This site on a cupin domain-containing protein from the Terrabacteria group mixes arginine and lysine side chains with aromatic rings, prolines and leucines. A binder has to cover the nonpolar surface while finding partners for the charged groups it takes out of water.

Target sequence: MKSVQIIPGLAVDEEMFNAAVTGLAEHLPDEHLTWDRFTSESNWTLIPDLDGVGYKAELLLRREAECTAKINLWLGPDLRDGAAPKPHNHPWEFTAFILLGGYTEQRYEVVDGQVTSTTQVHQAGGQNHLPLTTFHEVTAIAEPGRTLTLMVCGAGRKGEWGYIDPESGEFEANQPDPGFRARLVAINPRLR

Starting design, a 63-residue minibinder: MTKEEKIAEVVRRLAKEKGKKEATEEFLDEAFAQAEYESGEDPSIYLNDYEKNLSIIKKVLAE

Every complex here is a model, and every binding outcome is a prediction drawn from it. Each variant is made from the incumbent, the best design so far. Edited residues belong to the binder, and the residues they contact belong to the target.

## Variant 1: S39T and D42E

S39, on helix 2, has no steady contact. D42, in the following loop, forms a salt bridge with K70 and packs against W92. Relative to the starting design, the pair makes a better predicted binder and becomes the incumbent.

T39 also lacks a steady partner, while E42 hydrogen-bonds to H90 and lies against H90, P91, W92 and W161. Glutamate's extra reach plausibly suits this ring-lined patch, though neither edit is tested alone.

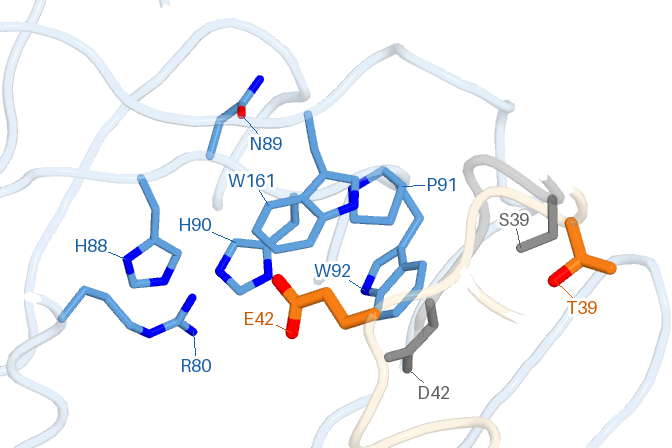
D42E and S39T with target H90, P91, W92 and W161, showing old side chains in gray, new ones in orange and target residues in blue. In every panel, a dashed line is a polar contact in that particular model; a bond that most other predictions lack is treated as absent in the text.

## Variant 2: Y37S

Y37, on helix 2, rests on Q175 and P176. The binder with Y37S is predicted to underperform the incumbent.

S37 keeps P176 and hydrogen-bonds to N174 and, through backbone, to W161. The binder shifts, and its E42 loses the H90 bond. Small polar contacts apparently cannot replace the ring's broad surface.

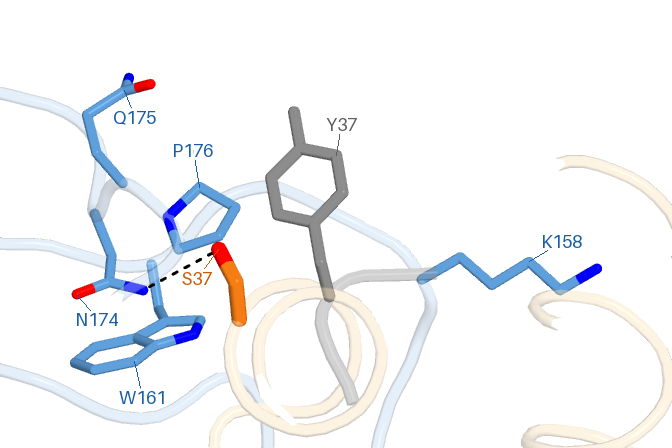
Y37S with target W161, N174, Q175 and P176.

## Variant 3: E51Q

E51, on helix 3, pairs with R190 and touches L191. Status of E51Q: predicted affinity about level with the incumbent, which stays.

Q51 only grazes R190, L191 and R192, and the binder repositions. The salt bridge seems dispensable, although new contacts from binder K3 may compensate.

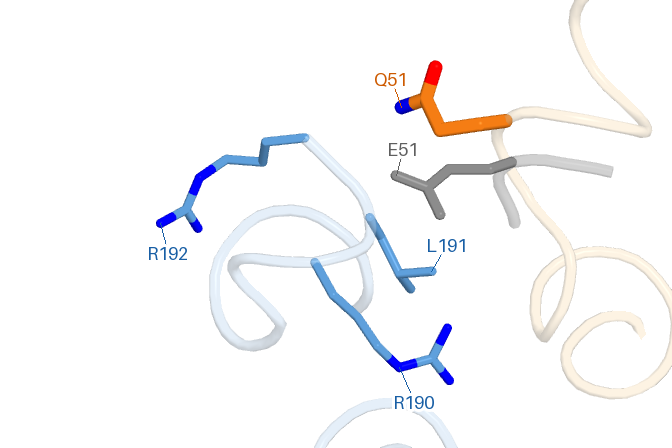
E51Q with target R190, L191 and R192.

## Variant 4: E36F and Y37S

E36, on helix 2, has no lasting partner, and Y37 covers Q175 and P176. The short version for this pair: likely worse binding.

F36 packs against W161 and S37 bonds to N174, while binder E42 loses W161 and its H90 bond. The result resembles Y37S alone, so the added ring offers no evident rescue.

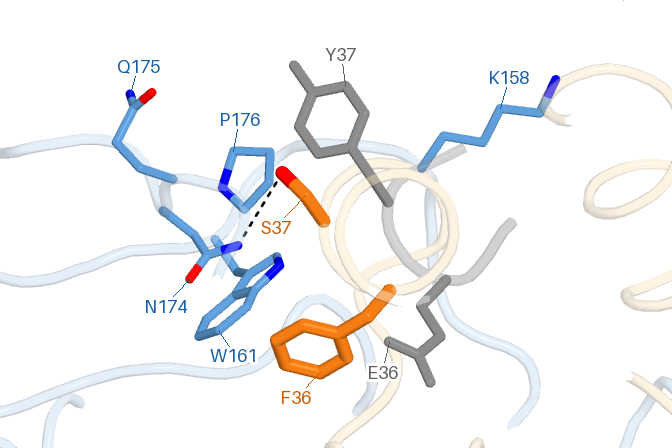
E36F and Y37S with target W161, N174, Q175 and P176.

## Variant 5: E25M

E25, on helix 2, forms a salt bridge with R181. Applied to this binder, E25M is predicted to be highly detrimental.

No reliable binding arrangement emerges, so new contacts cannot be read. Methionine cannot balance arginine's charge, which suggests that this pairing anchors the helix.

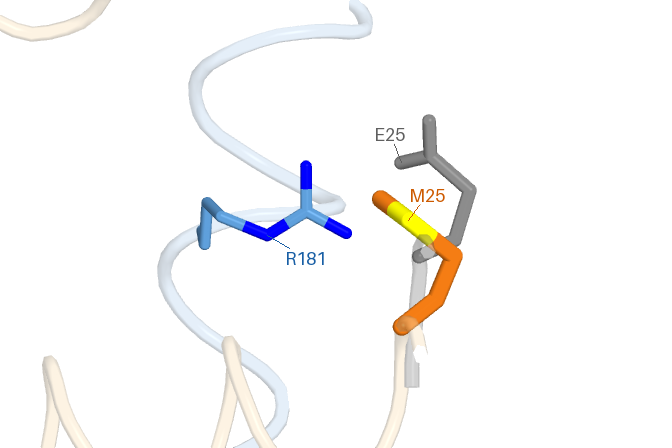
E25M with target R181.

## Variant 6: K3L and E42R

K3, on helix 1, hydrogen-bonds to T68, and E42 occupies the H90 patch. For this binder, the pair greatly hinders predicted binding.

L3 touches R63. The binder moves, and R42 gives up the patch and sits near the positive R80. Repulsion is a plausible cause, but the edits are not separated.

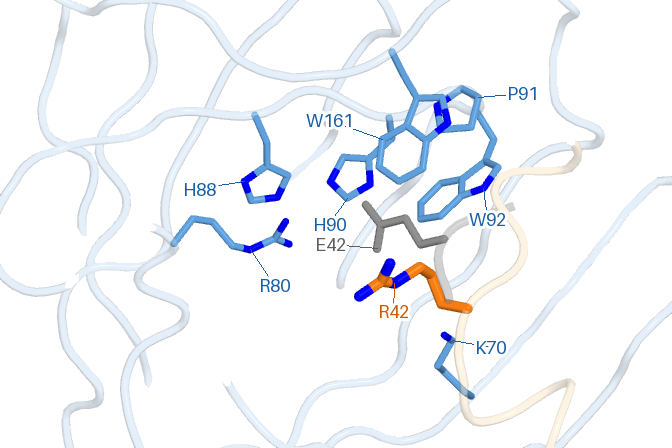
E42R with target R80, H90, P91, W92 and W161.

## Variant 7: Y46F

Y46, on helix 3, leans on R63. Relative to the incumbent, Y46F makes a far better predicted binder and is carried forward.

F46 has no steady target contact, so its own contacts do not explain the gain. Elsewhere, binder E41 gains a backbone hydrogen bond with W92, and binder S44 (through backbone) and N48 bond to K70. Removing the hydroxyl may let the loop and helix 3 seat better.

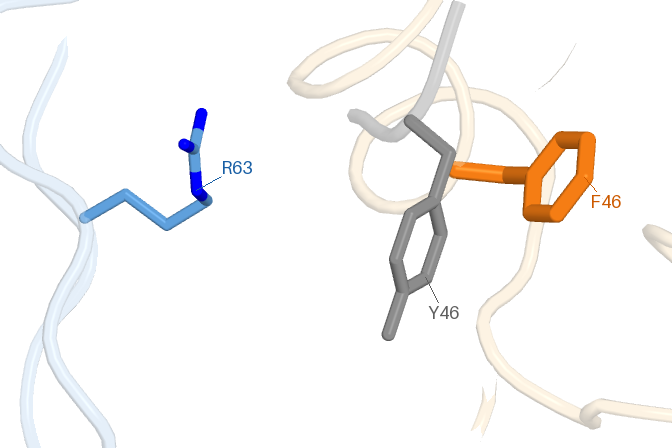
Y46F with target R63.

## Variant 8: Y37Q and E41V

Y37 spans N174 to P176. E41, in the loop, pairs with K158 besides bonding to W92. The binder with both edits is predicted to underperform the incumbent badly.

Q37 touches P176 and bonds to N174's backbone, but V41 holds nothing steadily. The binder shifts, taking its E42 off H90 and P91. The lost ring, the lost charge or both could be responsible.

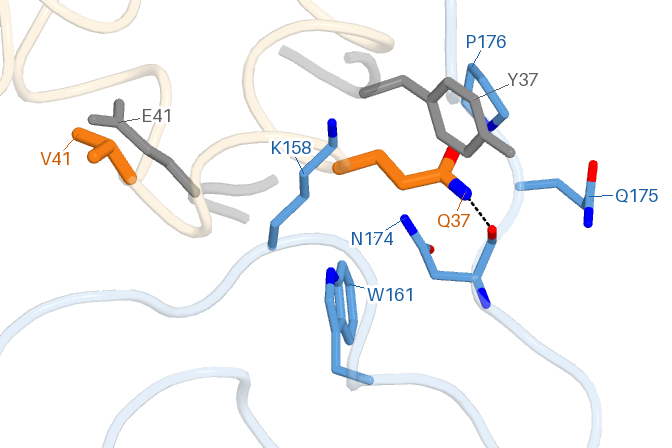
Y37Q and E41V with target K158, N174, Q175 and P176.

## Variant 9: D29A and E36F

On helix 2, D29 pairs with R181, while E36 brushes W161 and N174. Status of the pair: predicted affinity sharply diminished.

The model finds no dependable placement. E36F was less disruptive in variant 4, which points toward the lost D29 carboxylate, though the backgrounds differ.

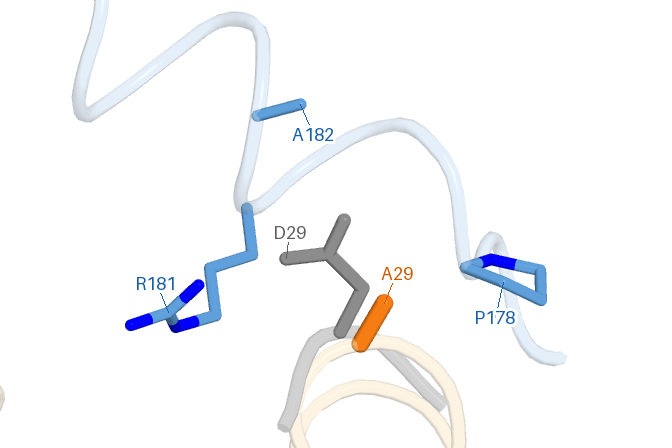
D29A with target P178, R181 and A182.

## Variant 10: S44N and E51I

S44, on helix 3, has a backbone hydrogen bond with K70, and E51 pairs with R190. The short version for these edits: likely much worse binding.

N44 meets F180 and I51 meets L191, while binder E41 and E42 lose their bonds to W92 and H90. Since E51Q was tolerated, crowding at position 44 is a reasonable suspect, but isoleucine may contribute.

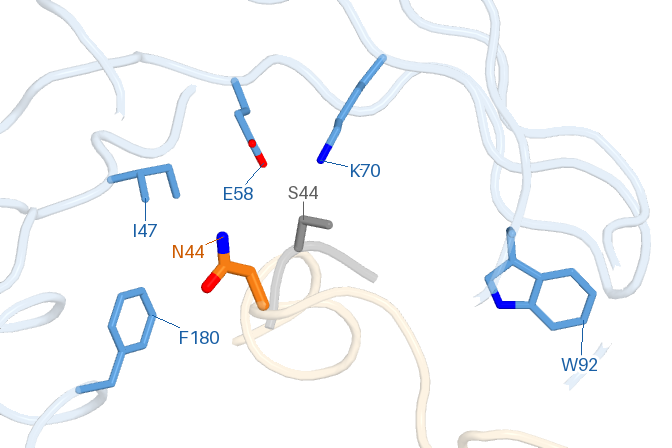
S44N with target I47, E58, K70, W92 and F180.

## Variant 11: Y37F and E42K

Y37 lies along N174 to P176, and E42 contacts H90, P91, W92 and W161. Applied together, these edits are predicted to be detrimental.

F37 retains Q175 and P176, whereas K42 keeps only W92. The charge reversal seems the likelier cause because it sheds more of the interface, though it is not isolated.

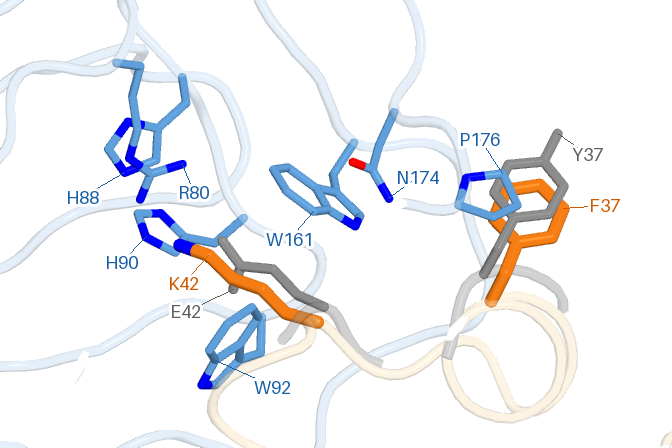
Y37F and E42K with target H90, W92, W161, N174 and P176.

## Variant 12: D49F

D49, on helix 3, sits against R63 in a salt bridge. For this binder, D49F strongly hinders predicted binding.

F49 packs against L60 and R63, but the charge pair is gone, as are the binder loop's bonds to H90 and W92. Nonpolar contact appears a poor substitute for a carboxylate here.

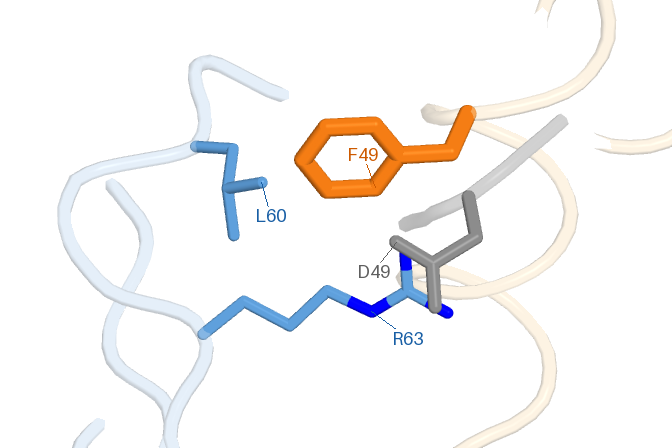
D49F with target L60 and R63.

## Variant 13: F32D and A33M

On helix 2, F32 packs against R181, and A33 against P176 and D177. Relative to the incumbent, the pair makes a far poorer predicted binder.

No trustworthy complex results. Aspartate removes a ring from the arginine, and methionine may overfill alanine's space. Either could account for the loss.

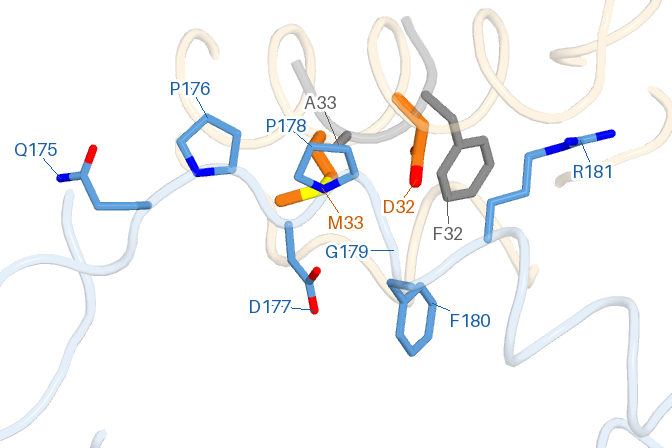
F32D and A33M overlaid on the incumbent's pose, with target P176, D177 and R181.

## Variant 14: E42Y and D49W

E42 bonds to H90 among the target's rings, and D49 pairs with R63. The binder with both edits is predicted to fall far short of the incumbent.

In a shifted complex, Y42 touches only W92 and W49 hardly reaches R63. Bulky aromatics apparently fail to reproduce the acids' polar contacts, though their separate costs are unknown.

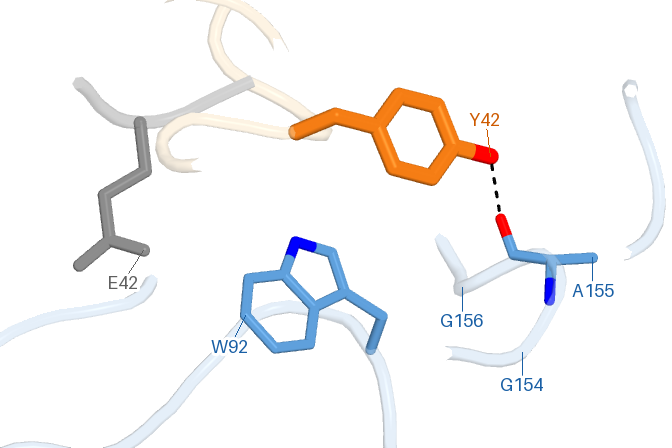
E42Y with target W92, G154, A155 and G156.

## Variant 15: E30V and S44R

E30, on helix 2, skims P178, and S44 has its backbone bond with K70. Status of these edits: predicted affinity greatly diminished.

V30 has no steady partner. R44 touches target I47 and bonds to Y55, but approaches the positive K56 and R80. Charge may add to a size problem also suspected with S44N, although E30V cannot be cleared.

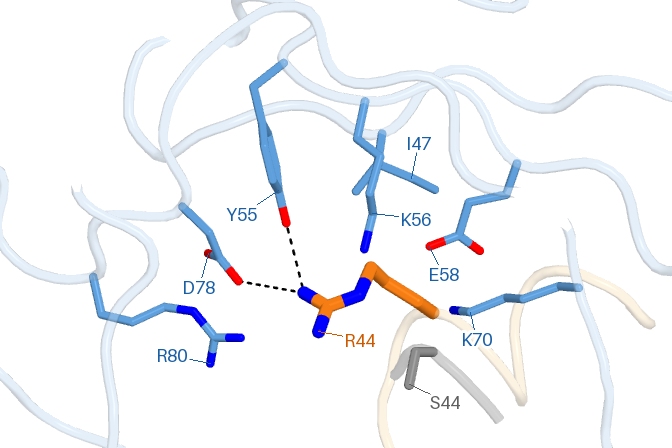
S44R with target I47, Y55, K56, K70 and R80.

## Variant 16: E41N

E41 forms a salt bridge with K158 and a backbone hydrogen bond with W92. The short version for E41N: likely far worse binding.

N41 makes only glancing contacts, the binder moves, and its E42 leaves H90 and P91. This echoes the E41V variant and suggests that glutamate's charge and length position the loop.

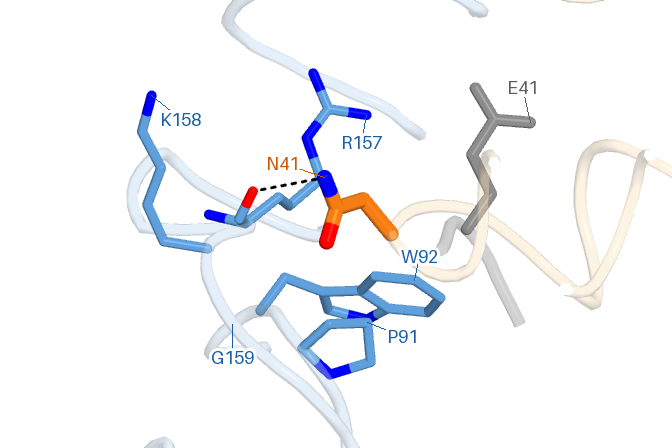
E41N with target P91, W92, R157 and K158.

## Variant 17: Y37F and P43D

Y37 covers N174 to P176, and P43, at the start of helix 3, nestles against W161 and F180. Applied to this binder, the pair is predicted to be severely detrimental.

F37 preserves tyrosine's contacts, but D43 has no steady ones. Losing proline's rigid, nonpolar ring is the likelier cause, though it is not tested alone.

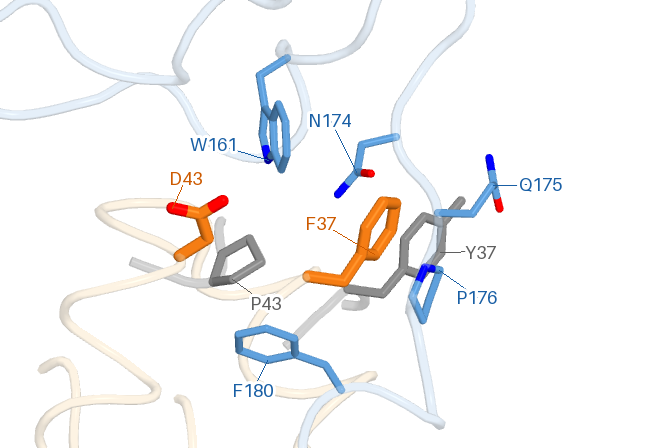
Y37F and P43D with target W161, N174, Q175, P176 and F180.

## Variant 18: L47R and Y50F

On helix 3, binder L47 packs against target I47 and L184. Y50 hydrogen-bonds to R181 and lies against R181, L184 and L191. For this binder, the pair greatly hinders predicted binding.

R47 trades leucine's partners for F180, and F50 keeps its packing but loses the hydrogen bond. A charge on a greasy patch and the missing hydroxyl could each be costly.

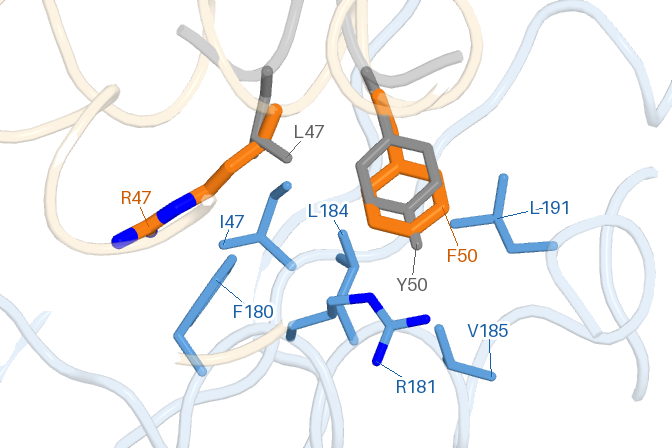
L47R and Y50F with target I47, F180, R181, L184 and L191.

## The final design

The best design is variant 7, carrying S39T, D42E and Y46F. It is predicted to bind far better than the starting design, with a confidently modeled interface.

Final sequence: MTKEEKIAEVVRRLAKEKGKKEATEEFLDEAFAQAEYETGEEPSIFLNDYEKNLSIIKKVLAE

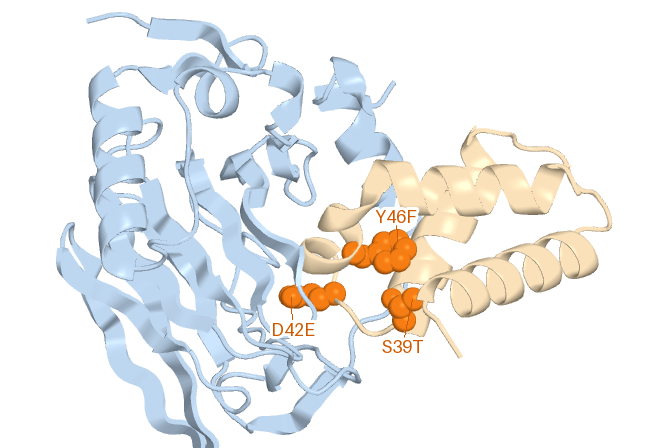
The final complex, with the target in pale blue, the binder in pale orange and changed side chains as orange spheres.

## What this target wants

The predictions favor acids facing the target's positive charges: binder E25 and D29 at R181, E41 at K158, and D49 at R63. Single edits support positions 25, 41 and 49, while the acid at 51 appears optional. At 42 they favor glutamate, which reaches the target's H90 patch.

Between these anchors, the favored binder has an aromatic ring at 37 over target P176, and phenylalanine rather than tyrosine at 46, probably for an indirect reason. Evidence from paired edits also favors keeping binder F32 and Y50 around target R181, small residues at 33 and 44, and P43 and L47 on the nonpolar surface.

The predictions argue against positive charges at binder positions 42, 44 and 47, and against trading anchoring acids for hydrophobic bulk. They also discourage edits that pull the binder's loop away from target H90 and W92, which accompanies many of the losses.